# Shaping a nanobody interface against an NTF2-related export protein

The target is an NTF2-related export protein from Mortierellaceae, or possibly one domain of it: MSDPLRAHIEIAATAADQFMNVYYNLHDTKREFLGRLYRDSSAILWNGNAYSGVKPFSEFIEKLPKSEHTVECYDAHPLPTADPNGAASLILNVSGTVQYKNEKSKRVFSQCFVLSMEGTSGTFYIWSDCFRFV

The starting binder is a 119-residue nanobody: EVQLVESGGGVVQPGRSLRLSCAASGFTLTHAIMSWVRQAPGKGLEWIGDILFADYTLYNPSLKSLVTISRDDSTNTLYLQMNSLRAEDTAIYYCAKSVGPDGLEFDLWGKGTLVTVSS

Predicted starting complex, target first:
């Protein structure tokens, strides 16, 4: 370990890997539980459509066909917190493809999360989520 | 038959720690998403946290730093570690098998274990 900034970046990358594994596996195999990663206060934009609250978003996402996401690349970086409660935040940019069961070709997607840490275990929830087909 | 049985409750002094257990039978905990919830006297249910696959845990923001959820696959037992207990933590604590996108929809409950925090 060389310096504090590098250590913070490595922690963020580890957290991002764990989060992406959970997120896309839930999305693809246990989609009814995907809402557990969100809060009612989460800011959600899906292909330009805004969703407020876990329930409306969950109802929408459950209507999508069965999916298989493949992450092609990502970047994760800690954000300085502006939260009065001092919660750590992480930006996570994901690019990849998704195959829907009812479609012959894969779609390219870009997804940006802002994750906010909860508890001492380093667990994150989704503070902001922007998803788009490209 | 499918059951959840909580244990480990009791009377404890403020500032102390307590670990609750939830023994599951009739299903494998690692195949489920499990939650801890509590109900203080005269109050509604309060979600404490979840444990998902790969031991990914999510917590109620108001309880962060006070609780830790874990699971022992060899004994099929779920745990709730509570630290720095306060009088307001007095409640019946339940483990539950989650269904759906929020932390208060369950298809299986334990009977609960009472924790009383008092001097």
């Amino acid at each position: 370990m060389s310096d504090p900034l590098r250590a913070h970046i490595e922690i963020a990358a580890t957290a991002a890997d764990q989060f992406m594994n959970v997120y896309y596996n839930l999305h693809d195999t246990k989609r009814e539980f995907l809402g557990r990663l969100y809060r009612d206060s989460s800011a959600i934009l899906w292909n330009g459509n805004a969703y407020s609250g876990v329930k409306p978003f969950s109802e929408f996402i459950e209507k999508l066909p069965k999916s298989e996401h493949t992450v092609e690349c990502y970047d994760a970086h800690p954000l300085p917190t502006a939260d009065p409660n001092g919660a750590a935040s992480l930006i996570l940019n994901v690019s990849g493809t998704v195959q829907y069961k009812n479609e012959k070709s894969k779609r390219v997607f870009s997804q940006c999360f802002v994750l906010s840490m909860e508890g001492t275990s380093g667990t994150f929830y989704i503070w902001s989520d922007c998803f788009r087909f490209v | 038959e499918v059951q959840l049985v909580e244990s480990g409750g009791g009377v404890v002094q403020p500032g102390r720690s307590l670990r609750l257990s939830c023994a599951a039978s009739g299903f494998t905990l690692t195949h489920a998403i499990m939650s801890w919830v509590r109900q203080a006297p005269g109050k509604g249910l309060e979600w404490i946290g979840d444990i998902l696959f790969a031991d990914y845990t999510l917590y109620n923001p108001s309880l962060k730093s006070l609780v830790t959820i874990s699971r022992d696959d060899s004994t099929n037992t779920l745990y709730l570690q509570m630290n720095s207990l306060r009088a307001e933590d007095t409640a019946i604590y339940y483990c539950a098998k989650s269904v759906g996108p929020d932390g208060l929809e369950f298809d299986l409950w334990g009977k609960g274990t009472l924790v009383t925090v008092s001097s």

Residues are numbered sequentially along each chain, without an antibody numbering scheme. The site is mostly helical, offering the target's hydrophobic F19, V22, L26, F33 and L37 alongside polar Q18 and N25 and charged K30 and R36. It also takes in the loop from E118 to T123 and the strand residue F124.

All structures and outcomes here are computed predictions, and real binding may differ. Each candidate is compared with its parent, the best design up to that point.

## 1. T57H

The first candidate carries T57H in CDR2, and the modelled interface deteriorates. In the parent, the backbone of T57 hydrogen-bonds to target T123. Histidine could in principle keep that bond, so its bulk may be the difficulty, but the predicted complex is too uncertain to tell. T57 stays.

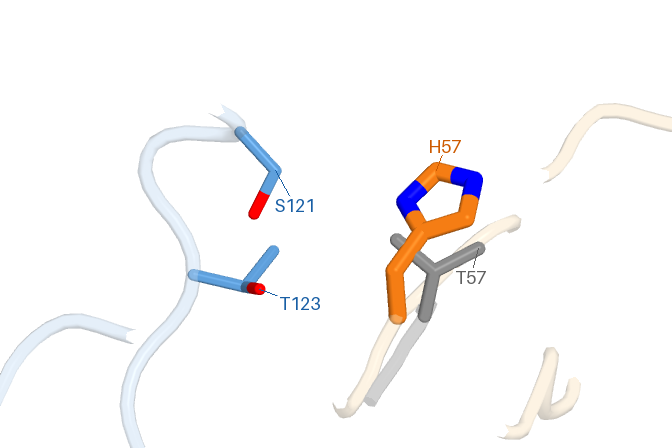
T57H beside target S121 and T123, with the old side chain in gray, the new one in orange and target residues in blue. Only one of the repeated predictions is pictured each time, with dashes for its possible hydrogen bonds; the discussion ignores those that don't recur across predictions.

## 2. D50Y

With D50Y in CDR2, the modelled interface deteriorates. The parent's D50 forms a salt bridge with target R36, whereas the candidate cannot be placed reliably. A large, neutral tyrosine probably makes a poorer partner for arginine than the compact carboxylate does, and the change is dropped.

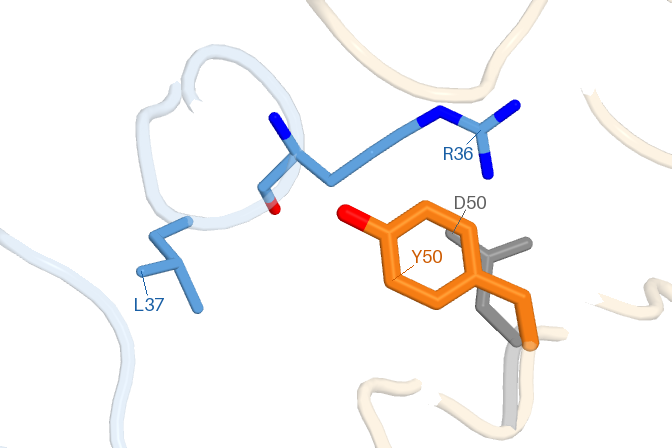
D50Y laid onto the parent's pose, with target R36 and L37.

## 3. Y56M

The modelled interface deteriorates when CDR2 takes Y56M. Y56 lies against target Q18, F19, V22, L37 and T123 and hydrogen-bonds to the backbone of F124. Methionine has neither the broad ring nor the hydroxyl, which may be why no dependable arrangement emerges. Tyrosine is retained.

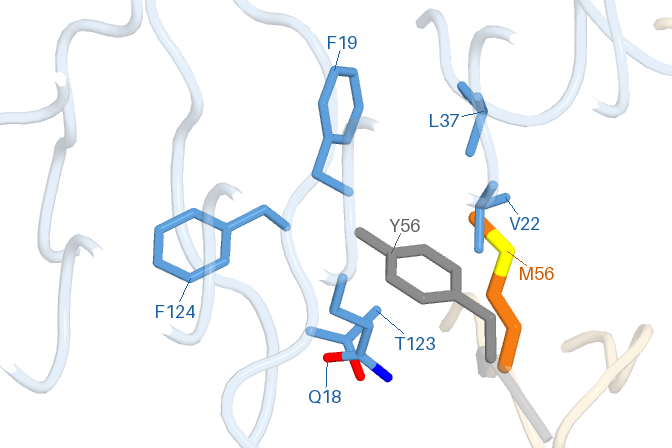
Y56M overlaid on the parent's pose among target Q18, F19, V22, L37, T123 and F124.

## 4. I33W

In CDR1, I33W makes the modelled interface deteriorate. The binder's I33 rests against the target's F33. Tryptophan might seem a natural partner for that ring, but it may need more room than is available. Its own contacts are uncertain, and the starting design remains the parent.

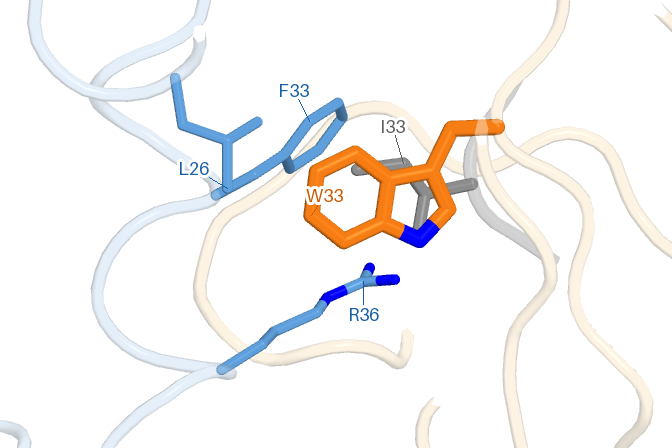
I33W near target L26, F33 and R36.

## 5. F53M

With F53M in CDR2, the modelled interface improves. F53 contacts target V22, N25 and L26, while methionine keeps N25 and L26. Elsewhere, framework K64 loses its contacts with target E118 and G119.

These losses do not explain the gain, although a flexible, nonpolar chain may settle against the helix more easily than a rigid ring. This candidate becomes the parent.

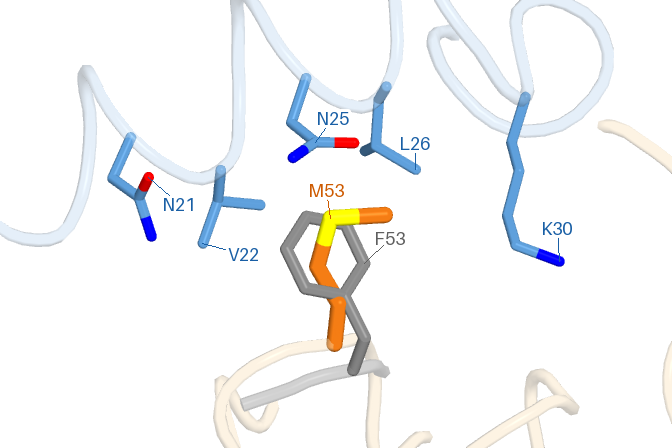
F53M with target N21, V22, N25, L26 and K30.

## 6. I33T and S35T

Two CDR1 changes, I33T and S35T, arrive together, and the modelled interface improves. The smaller T33 preserves isoleucine's contact with target F33. Where S35 only grazes target R36, T35 makes a hydrogen bond to it, perhaps because threonine's methyl group helps orient the hydroxyl. Neither change is tested alone, so the credit cannot be divided. Both are carried forward.

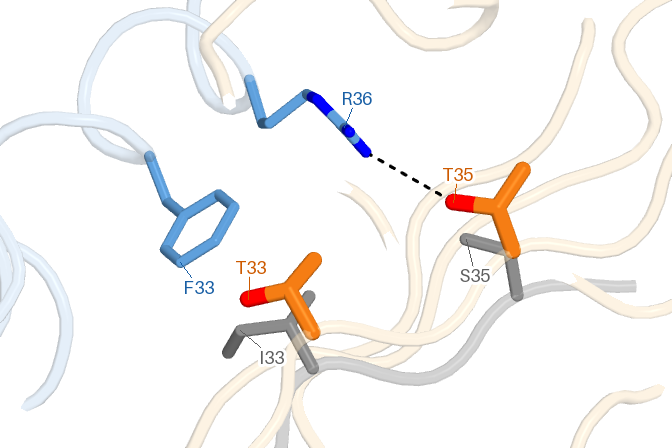
I33T and S35T beside target F33 and R36.

## 7. D50L and G103R

Combining D50L in CDR2 with G103R in CDR3 makes the modelled interface deteriorate sharply. In the parent, D50 lies against target R36 and forms the salt bridge, while G103 brushes the same residue. The candidate has no trustworthy placement. Removing a negative charge and adding a positive one near arginine could each be costly, and both changes are discarded.

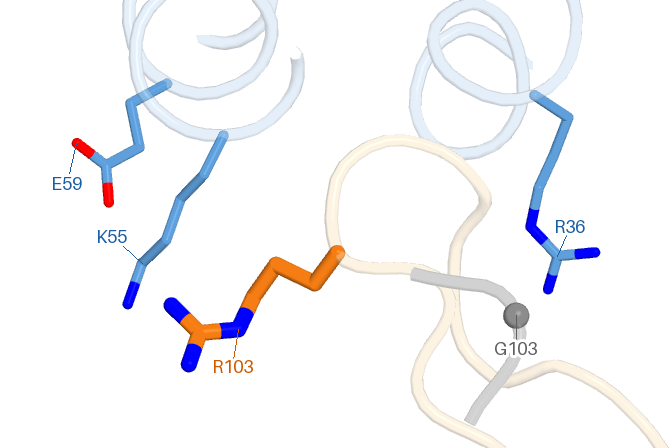
G103R superimposed on the parent's pose, with target R36, K55 and E59.

## 8. G100Y

After G100Y in CDR3, the modelled interface deteriorates greatly. G100 hydrogen-bonds to target R36 through its backbone, and with tyrosine the docking becomes uncertain. Glycine may allow a loop shape or close approach that a large side chain prevents. The parent is unchanged.

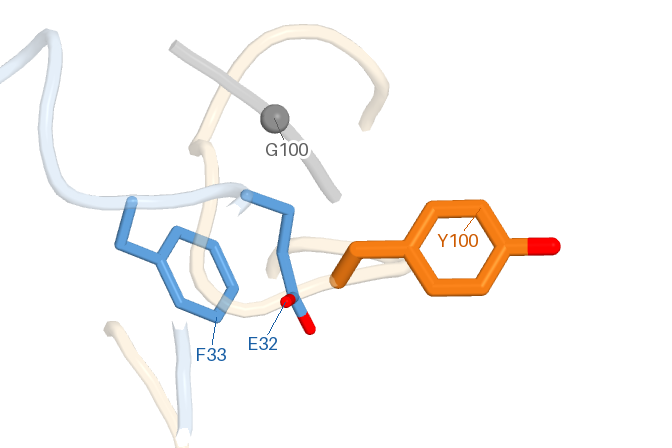
G100Y laid onto the parent's pose near target E32 and F33.

## 9. G103P

The modelled interface improves when CDR3 takes G103P. Glycine makes only marginal contact with target R36, whereas proline sits against it. The ring supplies nonpolar surface and restricts the backbone, so it may both cradle the arginine and steady the loop. P103 joins M53, T33 and T35 in the new parent.

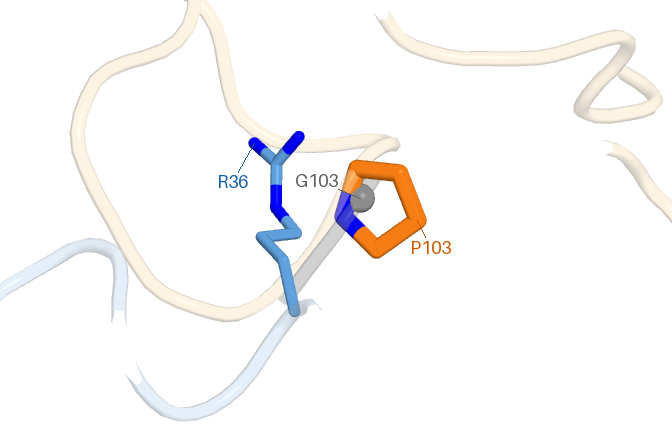
G103P next to target R36.

## 10. G100K

This candidate introduces G100K, and the modelled interface deteriorates steeply. K100 keeps glycine's backbone hydrogen bond to target R36, so the contacts do not account for the result. Charge may contribute, but neutral tyrosine also fares badly here, suggesting a need for glycine's small size or backbone freedom. G100 stays.

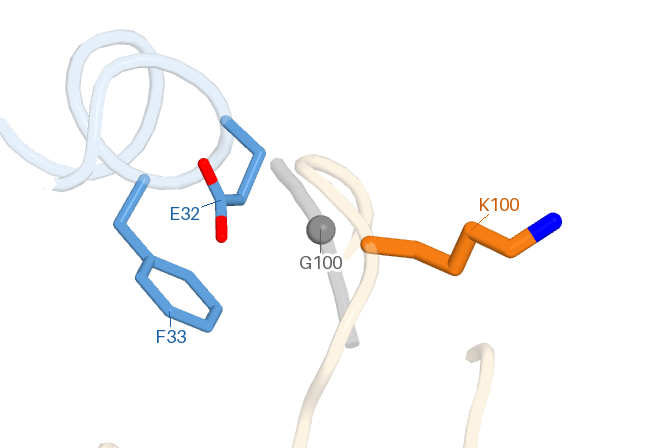
G100K with target E32 and F33.

## 11. A54V and P103Q

When A54V in CDR2 accompanies P103Q in CDR3, the modelled interface deteriorates markedly. The parent's A54 skims target N21 and V22, and P103 rests on R36. Neither replacement can be located with confidence. Valine might crowd the helix, or glutamine might loosen the loop, but the pair cannot distinguish these possibilities. Neither is kept.

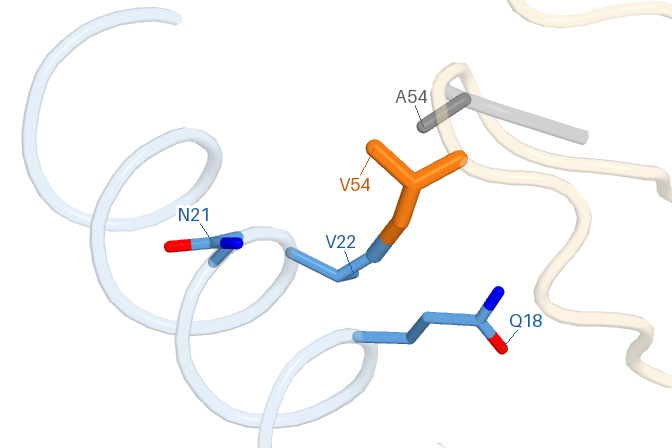
A54V beside target Q18, N21 and V22.

## 12. H31F and T35S

Pairing H31F with the reversion T35S in CDR1 causes the modelled interface to deteriorate severely. The backbone of H31 hydrogen-bonds to target K30, while T35 now has only a faint contact with R36. With no reliable geometry for the candidate, these contacts do not explain so large a decline or show which change is responsible. The parent stands.

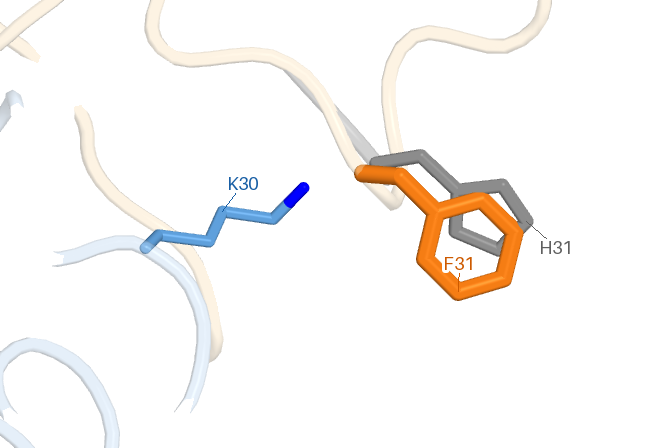
H31F overlaid on the parent's pose, with target K30.

## 13. L58Y and P101W

With L58Y in CDR2 and P101W in CDR3, the modelled interface deteriorates substantially. L58 nestles against target R36 and L37. P101 contacts target S58 and makes a backbone hydrogen bond to R36. The new contacts are unresolved, but either aromatic could be too bulky, and losing proline may reshape CDR3. Both changes are set aside.

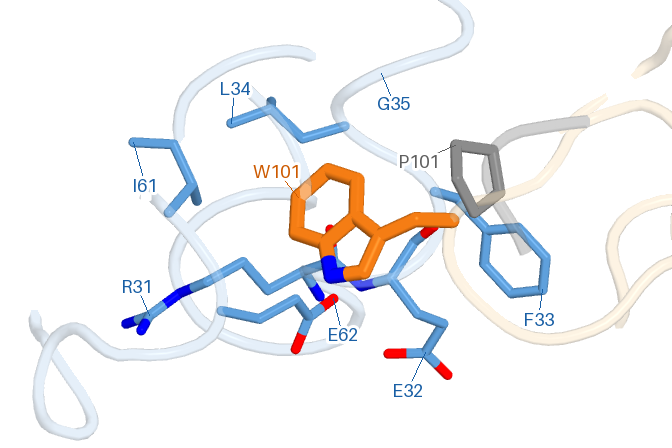
P101W laid onto the parent's pose, with target R31 through G35, I61 and E62.

## 14. Y56G and L58Y

The CDR2 changes Y56G and L58Y make the modelled interface deteriorate sharply. Glycine removes the ring that covers target Q18, F19, V22 and L37, along with the hydroxyl likely to bond to F124. Tyrosine also enlarges the side chain facing target R36 and L37, and no convincing complex results. Losing Y56 is a plausible cause given candidate 3, but L58Y is never tested alone. The parent is retained.

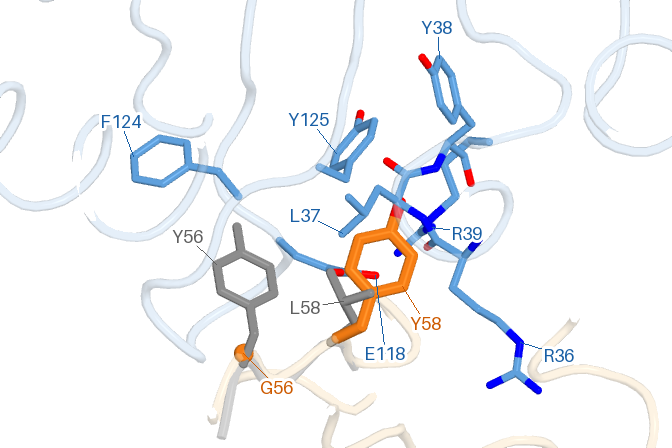
Y56G and L58Y superimposed on the parent's pose, with target R36 through R39, E118, F124 and Y125.

## 15. P103D

Following P103D in CDR3, the modelled interface deteriorates greatly. Proline lies against target R36, but aspartate scarcely reaches it despite the opposite charge. Proline's shape and rigidity therefore seem more useful here than a possible electrostatic attraction, and P103 stays.

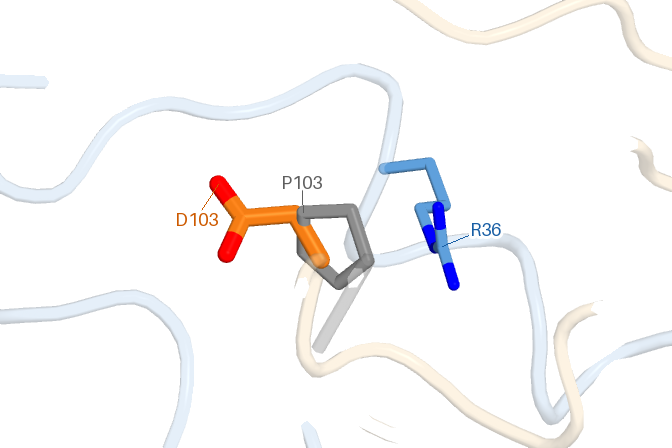
P103D beside target R36.

## What the predictions favor

The best design overall is candidate 9, which carries I33T, S35T, F53M and G103P. Its modelled interface is confidently predicted and improves greatly on the start.

Its sequence is: EVQLVESGGGVVQPGRSLRLSCAASGFTLTHATMTWVRQAPGKGLEWIGDILMADYTLYNPSLKSLVTISRDDSTNTLYLQMNSLRAEDTAIYYCAKSVGPDPLEFDLWGKGTLVTVSS

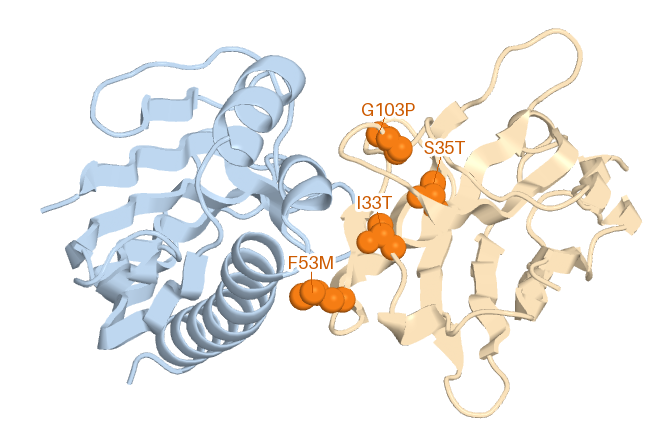
The final complex, with the target in pale blue, the binder in pale orange and side chains that differ from the start as orange spheres.

The predictions favor a binder that surrounds target R36. Binder D50 supplies the negative charge, S98 and the backbones of G100 and P101 supply hydrogen bonds, and L58 and P103 supply nonpolar surface. Among the residues tried, glycine suits position 100 and proline suits position 103.

Across the target's hydrophobic patch, the preference is for tyrosine at binder position 56, with its ring and hydroxyl, and flexible methionine at 53, which in the final model meets target N25, L26 and K30. Compact threonines at 33 and 35 are supported as a pair. The backbones of binder H31, T57 and Y59 extend the interface by bonding to target K30, T123 and E118, respectively.

The predictions argue against replacing D50 or Y56, adding bulk at binder positions 33, 57 or 100, and trading proline at 103 for an acid simply because an arginine lies nearby.